A tryptophan on a beta strand presents its broad ring to the binder at this site on RsfS, the bacterial ribosomal silencing factor. Other aromatic side chains, acidic residues and loops complete the surface.

Target sequence: MKRPPPQTARGLAQLCARIAWEKKADDIVVLHIGVIPNAPAEYFVIASCQTDTHLRAVAEAIEEATRQRGIRNPRREGWEAMQWVLLDYIDVVVHLFRPETRAYYRLERLWGDTPLLRLSEQSKRLYTVSASVPEQTSNAAGSLS

The starting minibinder, 78 residues long: MLTIKEIKEKYPFAFQMNQSLLRNSITRNLKKGKSKEEIKKIVIKQIFMMFKELGAKDVILSEAEKTFEFLYNKVKSQ

Computed backbone of the complex, before any changes:
């Protein structure tokens, strides 16, 4: 037996992001919104799922993984429509979107001055994207926040 | 120039997501021991911010207060 459940909000966000990645969700990002005073969470985990069936499978996998680690069940929102699902663990809120719904609301824009983290494919750990994003092509399509 | 009611009708799941985050904010601040009045001030500001992003340029304070009372009571009843 390796490790007990995550001890921190960051660790819980990392677990949720790993499960989403293992289940083939796309465009996985984590926002450290807790840096904002009175933020509604410490971390948002945001991912895209291509179909209703895929979205449900990712959500259920996250819930199962957290349940197996003794973490309380999250509050669910959006479960019926599978266009956008929230799994609310209080300090970590998971947002699973169909891509068109994600593009429509753009959570990253609303919370855009917060640190952005990504999951390393090699280590499976969250890392903060560097303080300045290197200029790539100047086309706006390469920047979303 | 959309009201909160018009945003609910036009963008129902974005509206639902905003309400869910506002409920979460209430829950977290209750756990921190904040009074209803302190939480109200926080959440009213968040309502203005979140609905402004959906195009509600002139959210009326009375609508924000009604929204807060509804959500606060919903959290407290659970």
């Amino acid at each position: 037996m390796k490790r007990p459940p995550p001890q921190t909000a960051r660790g819980l966000a990392q677990l949720c992001a790993r499960i989403a990645w293992e289940k083939k969700a796309d465009d996985i990002v984590v926002l450290h919104i807790g840096v904002i005073p009175n933020a509604p969470a410490e971390y948002f985990v945001i991912a895209s799922c291509q179909t209703d069936t895929h979205l449900r499978a990712v959500a259920e996998a996250i819930e199962e993984a957290t349940r197996q680690r003794g973490i309380r069940n999250p509050r669910r929102e959006g479960w019926e429509a599978m266009q956008w699902v929230l799994l609310d663990y209080i300090d970590v809120v998971v947002h699973l979107f169909r891509p068109e719904t994600r593009a429509y609301y753009r959570l990253e824009r609303l919370w855009g001055d917060t640190p952005l983290l990504r999951l390393s494919e090699q280590s499976k750990r969250l890392y903060t994207v560097s303080a300045s994003v290197p200029e790539q092509t100047s086309n706006a399509a390469g920047s979303l926040s | 120039m959309l009201t909160i009611k018009e945003i609910k009708e036009k963008y129902p799941f974005a509206f639902q997501m905003n309400q869910s985050l506002l409920r979460n904010s209430i829950t977290r601040n209750l756990k921190k021991g904040k009074s209803k009045e302190e939480i109200k001030k926080i959440v009213i500001k968040q309502i203005f911010m979140m609905f402004k992003e959906l195009g509600a340029k002139d959210v009326i304070l009375s609508e924000a207060e009604k929204t807060f009372e509804f959500l606060y009571n919903k959290v407290k009843s659970q």

All structures and outcomes here are computed, not measured, and reflect how a structure prediction model rates each interface. Every variant is built on the best design so far, called the parent. Residues belong to the binder unless labelled as the target's.

## Variant 1: M17Y, S25E

On helix 2, M17 nestles among target W84, F97, Y105 and L107, while S25 rests on target P40. How do a ring and an acid fare here?

Result: Predicted affinity decreases sharply, and no reliable complex emerges. Tyrosine may be too rigid, or glutamate poorly suited to lying against proline.

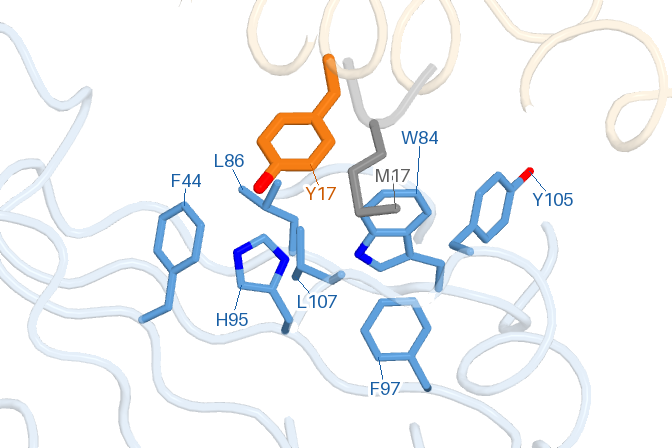
M17Y near target W84, F97 and Y105, with the old side chain gray, the new one orange and target residues blue. Only one of the repeated predictions is pictured each time, with dashes for its possible hydrogen bonds; the text goes by what most predictions agree on, which may be fewer bonds.

## Variant 2: F13S, M17Y, S20A, S25E

F13 grazes target W84, and S20 meets target E77. What if both shrink alongside the previous pair of substitutions?

Result: This is a far poorer predicted binder, with no dependable placement. The shared M17Y and S25E are the natural suspects.

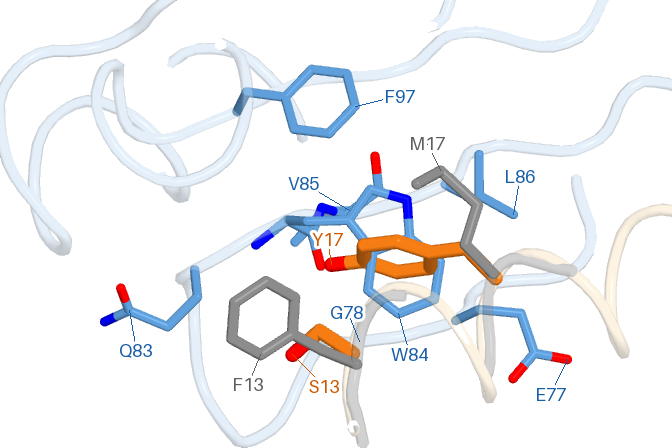
M17Y and F13S laid onto the parent's pose, near target E77, W84 and F97.

## Variant 3: N24L, R28L

Further along helix 2, N24 hydrogen-bonds to the target backbone at P40 and I90. R28 bonds to the backbone of target A39 and forms salt bridges with target E42 and D91. Can leucines stand in?

Result: The modelled interaction gets much weaker, leaving the binder's position uncertain. A likely cause is that leucine side chains can make none of those polar bonds.

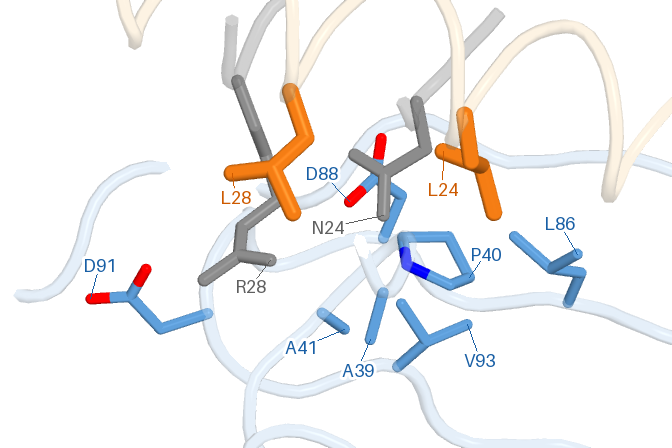
N24L and R28L beside target A39, P40 and D91.

## Variant 4: Y11R, N24V, R28M, I42V

Loop residue Y11 leans on target Y104, and I42 in helix 3 on target N38. What happens when they change together with the polar pair N24 and R28?

Result: The variant ranks far lower and has no trustworthy pose. Losing that pair's bonds could again explain it, though the other substitutions may contribute.

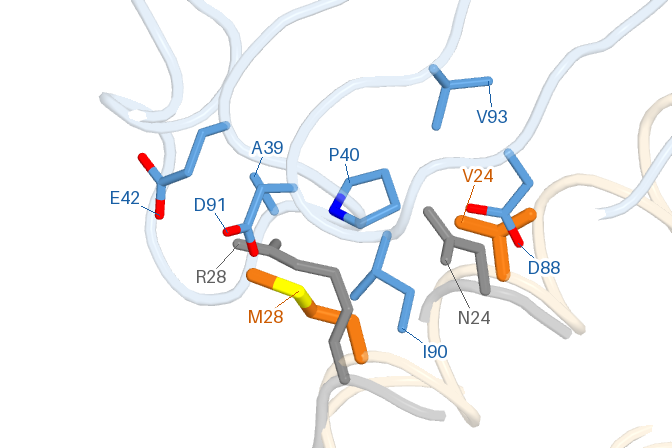
N24V and R28M near target P40, E42 and D91.

## Variant 5: A14R, R28Q

A14 in helix 2 sits against target Y105. With N24 intact, can it grow to arginine while R28 trades its salt bridges for a neutral amide?

Result: Predicted affinity is much lower, with no clear binding arrangement. Crowding at 14 and the missing charge at 28 are both plausible reasons.

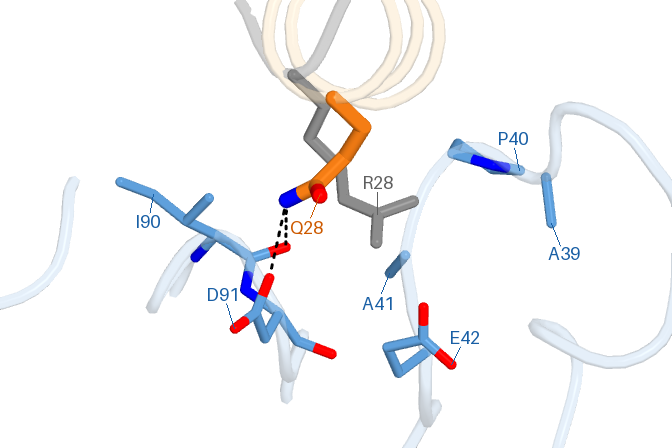
R28Q with target A39, E42 and D91.

## Variant 6: Y11F, R28Q, N29L, K34R

Y11 contacts target Y104, N29 brushes target N38, and loop residue K34 hydrogen-bonds to that same asparagine. How does R28Q do when these change too?

Result: It ranks far below the parent. F11 keeps the old contact, L29 settles on target N38, and R34 only skims it. Q28 hydrogen-bonds to target D91 but lacks arginine's salt bridges and backbone bond, probably the main cost.

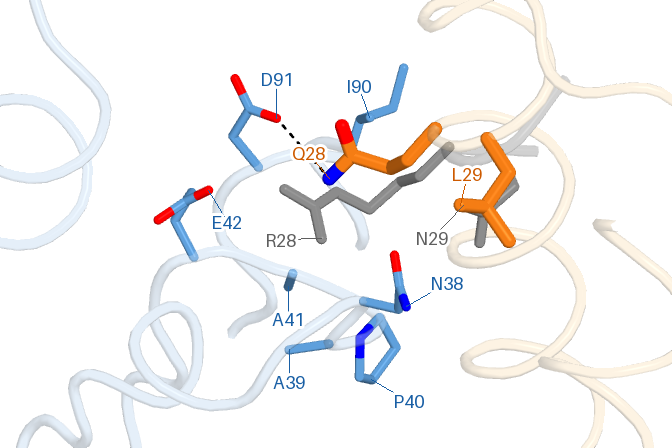
R28Q and N29L near target N38, E42 and D91.

## Variant 7: F13T, I42H

F13 hardly reaches target W84, while I42 lies against target N38. What do more polar side chains do here?

Result: Predicted affinity is about the same, and the parent stays. T13 rests on target W84 and H42 on target N38, while M50 loses touch with target W111. Neither substituted position seems to require its original hydrophobic residue.

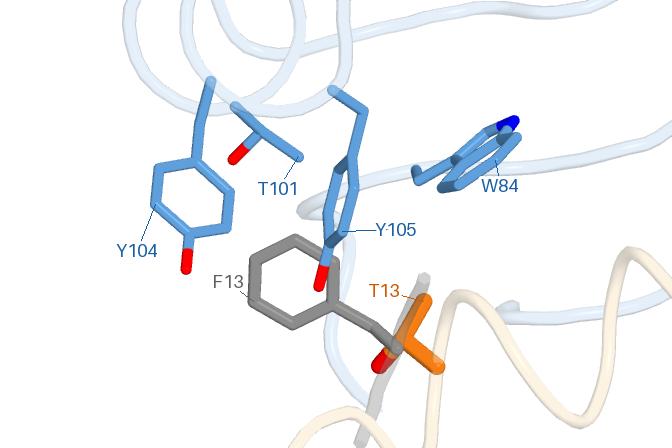
F13T beside target W84, Y104 and Y105.

## Variant 8: S20R, L21Y, K31E, I42A

S20 touches target E77, L21 target F44, and I42 target N38; K31 just reaches target I90. How does reshuffling their sizes and charges play out?

Result: The modelled interaction becomes far weaker. With no credible complex to inspect, the loss cannot be traced to any one substitution.

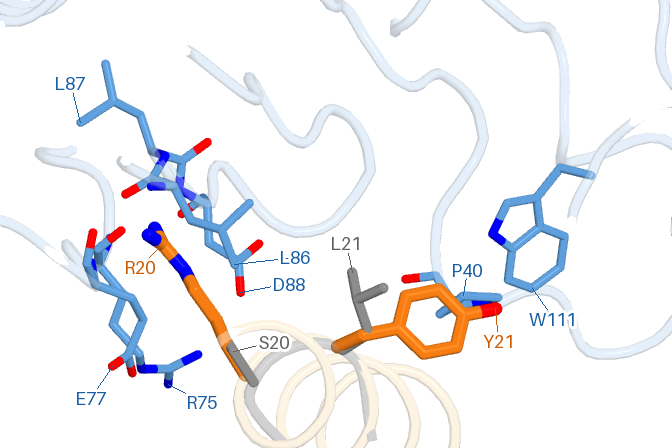
S20R and L21Y laid onto the parent's pose, near target R75, E77 and W111.

## Variant 9: N24E, R28K

N24 and R28 both bond to the target backbone, and R28 also pairs with target E42 and D91. Will other polar residues serve?

Result: Predicted affinity decreases steeply, and the pose is unresolved. Glutamate cannot donate hydrogen bonds as asparagine does, and lysine lacks arginine's broad, flat bonding group; either difference could matter.

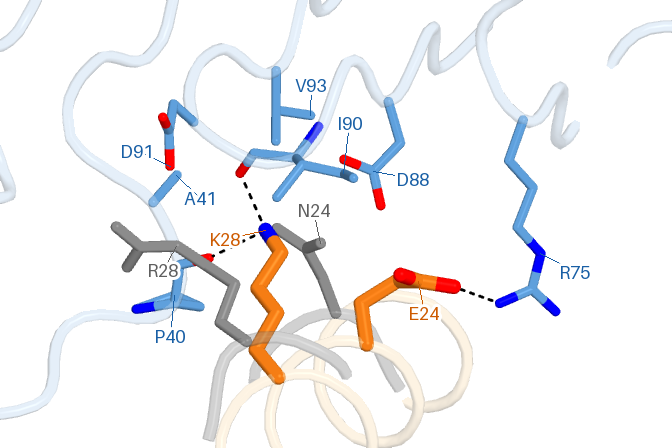
N24E and R28K near target P40, I90 and D91.

## Variant 10: L21Y, M50Y

L21 rests on target F44, and M50 in helix 3 on target W111. Is there room for tyrosine at both?

Result: The variant ranks about level with the parent and is not kept. Y21 reaches target P40, F44, H95, L110 and W111, but S20 and M49 lose their packing, so gains and losses may cancel. L21Y can evidently be accommodated, at least alongside M50Y.

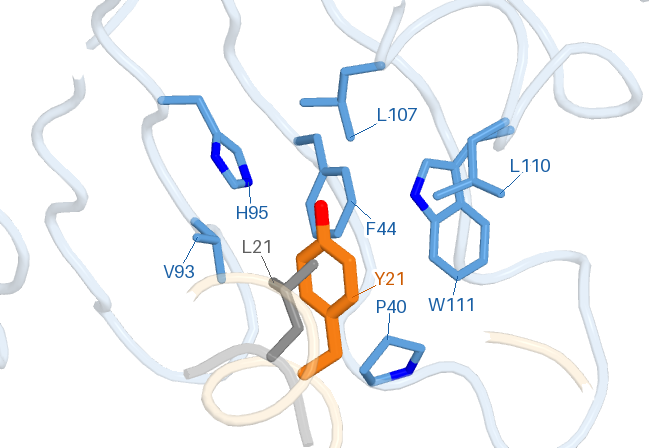
L21Y among target F44, H95, L110 and W111.

## Variant 11: F13E, Q16H, L21P, N24E

Q16 and, faintly, F13 touch target W84; L21 meets target F44, and N24 bonds to the target backbone. How does helix 2 take changes at all four?

Result: It makes a much poorer predicted binder, without a settled pose. Proline may distort the helix, and N24E again removes a hydrogen-bond donor.

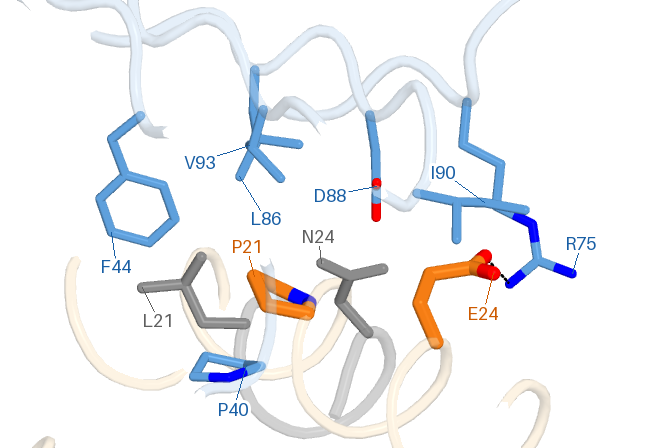
L21P and N24E near target P40, F44 and I90.

## Variant 12: Y11L, E53H

Y11 lies on target Y104. In helix 3, E53 forms a salt bridge with target R109 and touches target L110. What do leucine and histidine change?

Result: Predicted affinity increases, and this becomes the parent. H53 hydrogen-bonds to the backbone of target Y105 and R106 and sits against target R106 and L110. L11 has no consistent contact in this model, so histidine is the likelier contributor, though it is not tested alone.

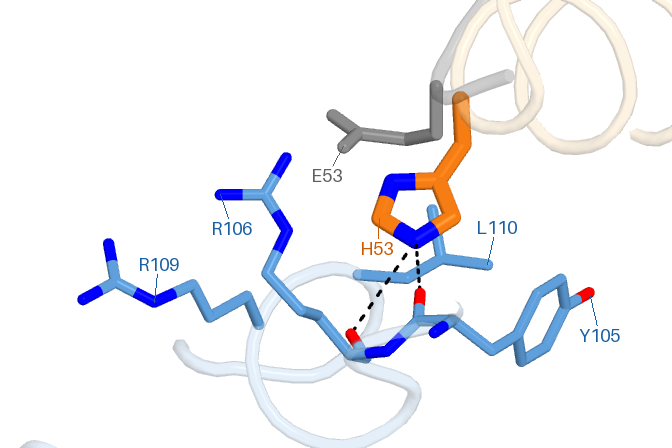
E53H with target Y105, R106, R109 and L110.

## Variant 13: S20T, K34I

In the new parent, S20 hydrogen-bonds to target R75 and K34 grazes target N38. Do branched side chains fit?

Result: The variant ranks far lower and cannot be placed with confidence. Threonine's extra methyl might crowd the interface, or isoleucine might disturb the binder's loop.

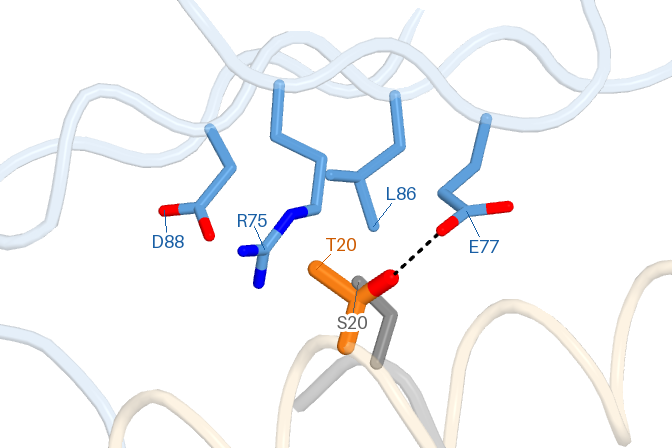
S20T near target R75, E77 and L86.

## Variant 14: S25T, N29Q, I47T, T67I

S25 and N29 in helix 2, I47 in helix 3 and T67 in helix 4 all lack lasting target contacts in this parent. Does replacing them matter?

Result: The modelled interaction gets stronger, and all four substitutions carry forward. Q29 lies against target N38, and T25 lightly brushes target N38, A39 and P40. A closer fit to that loop may help, although T47 and I67, still out of contact, could act through the fold.

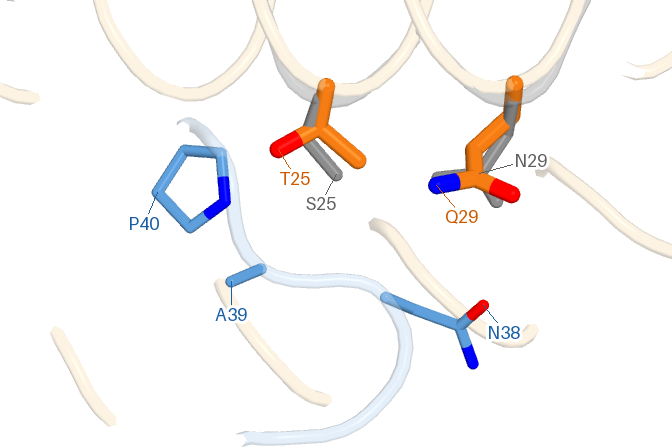
S25T and N29Q beside target N38, A39 and P40.

## Variant 15: M17F, N24Y

M17 now contacts target E77, W84 and L86, while N24 still bonds to the backbone of target P40 and I90. Can aromatic rings take their places?

Result: Predicted affinity is far lower, with no convincing complex. Both sites may be too tight for rings, consistent with the earlier variants containing M17Y.

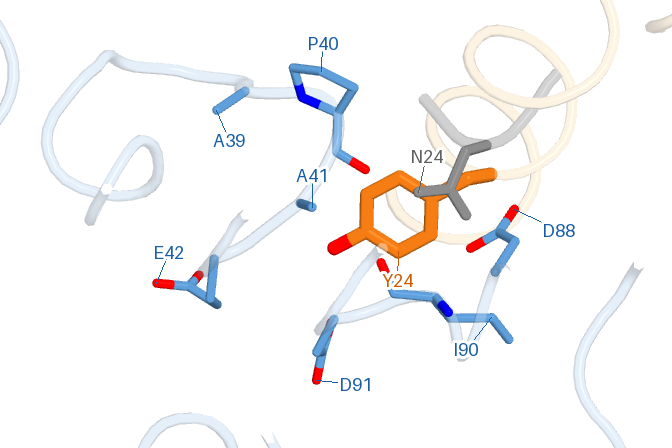
N24Y laid onto the parent's pose, near target P40, I90 and D91.

## Variant 16: L11V, L54H

In this parent L11 touches target Y104, and L54 in helix 3 touches target Y105. What follows from replacing both leucines?

Result: The modelled interaction gets much weaker. V11 falls out of contact. H54 stays on target Y105, but A14's packing and H53's bond to that residue disappear. Disruption there may outweigh new contacts from F13, Q16 and Q19.

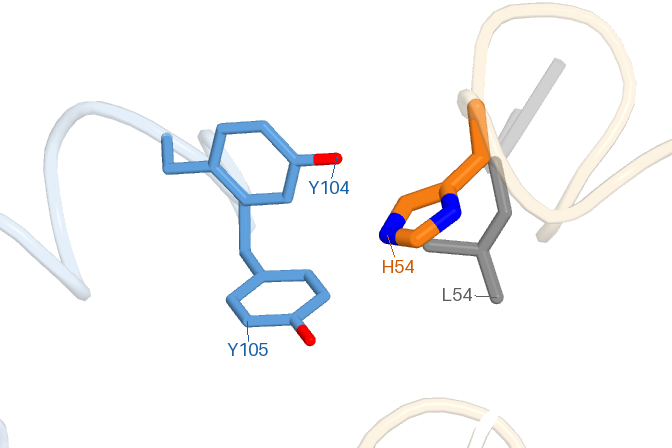
L54H next to target Y104 and Y105.

## Variant 17: Q16K, S62N

Q16 now hydrogen-bonds to target E77, whereas S62 in helix 4 has no regular target partner. How does a variant with lysine near that acid rank?

Result: It ranks lower. K16 scarcely reaches target E77, and N24 and Q46 lose bonds to the backbone of target P40 and N38, respectively. Extra packing by F13 and L21 apparently does not compensate.

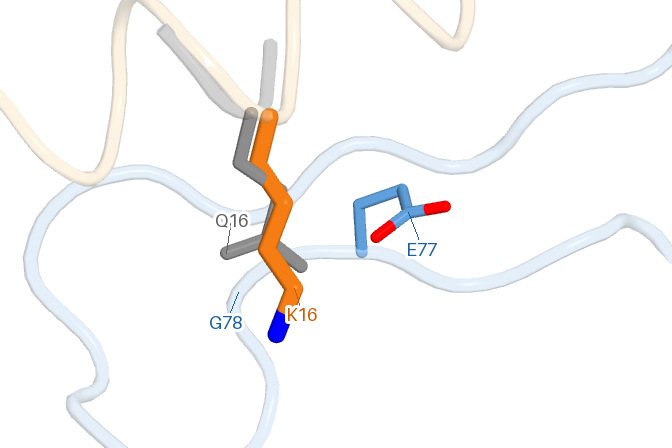
Q16K beside target E77 and G78.

## Variant 18: P12S, Q16K

P12, early in helix 2, makes no persistent target contact. What if it becomes serine while lysine again replaces Q16, the partner of target E77?

Result: Predicted affinity decreases greatly. K16 again only grazes the acid. K10 and F13 gain contacts with target Y105, but N24 loses its bond to target P40. Both Q16K variants suggest that a nearby opposite charge need not replace a well-placed hydrogen bond.

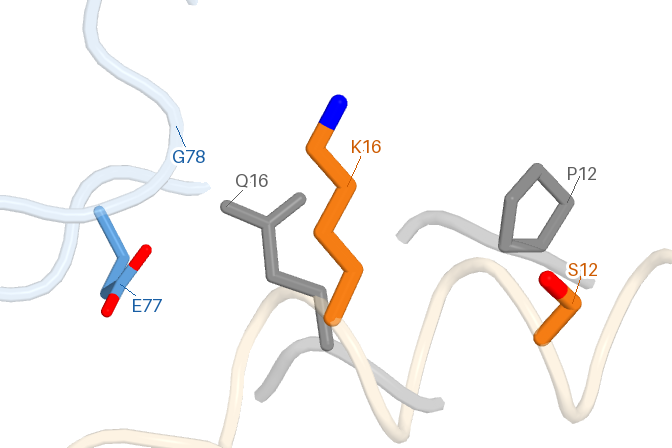
Q16K and P12S with target E77 and G78.

## Variant 19: L11M, M49E

L11 meets target Y104, and M49 in helix 3 covers target L110 and W111. How do methionine at 11 and glutamate at 49 compare?

Result: This is a poorer predicted binder. M11 only skims target Y105, E49 hardly touches target L110, and contacts shift elsewhere. A charged group is probably a poor match for the hydrophobic patch that M49 covered.

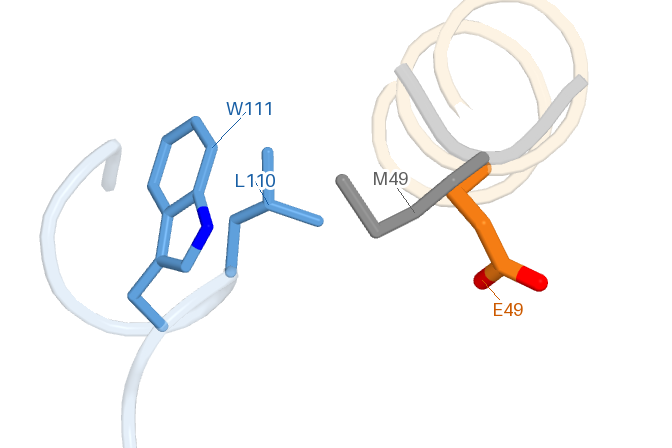
M49E near target L110 and W111.

## What RsfS wants from a binder

The best design is variant 14, which carries Y11L, S25T, N29Q, I47T, E53H and T67I. It ranks far higher than the start, and its interface is confidently predicted.

Final sequence: MLTIKEIKEKLPFAFQMNQSLLRNTITRQLKKGKSKEEIKKIVIKQTFMMFKHLGAKDVILSEAEKIFEFLYNKVKSQ

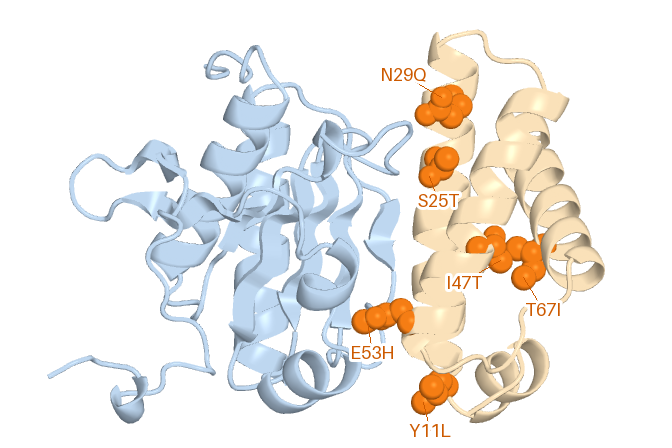
The final complex, with the target pale blue, the binder pale orange and side chains that differ from the start as orange spheres.

The predictions favor a polar anchor on helix 2: asparagine at 24, bonding to the backbone of target P40 and I90, and arginine at 28, pairing with target E42 and D91. Every variant that changes either ranks far lower, although neither is changed alone.

Around that anchor they favor hydrophobic packing: M17 on target W84 and L86, L21 on target F44 and H95, M49 on target L110 and W111, and A14 and L54 on target Y105. Polar side chains complete the fit, with Q16 at target E77, Q29 and Q46 at target N38, and H53 at the backbone of target Y105 and R106. Positions 13, 21, 42 and 50 show some latitude.

The predictions argue against rings at 17, lysine at 16, acids at 25 or 49, histidine at 54 and proline in mid-helix, and for keeping serine at 20. Each of these cautions is inferred from substitutions made in combination.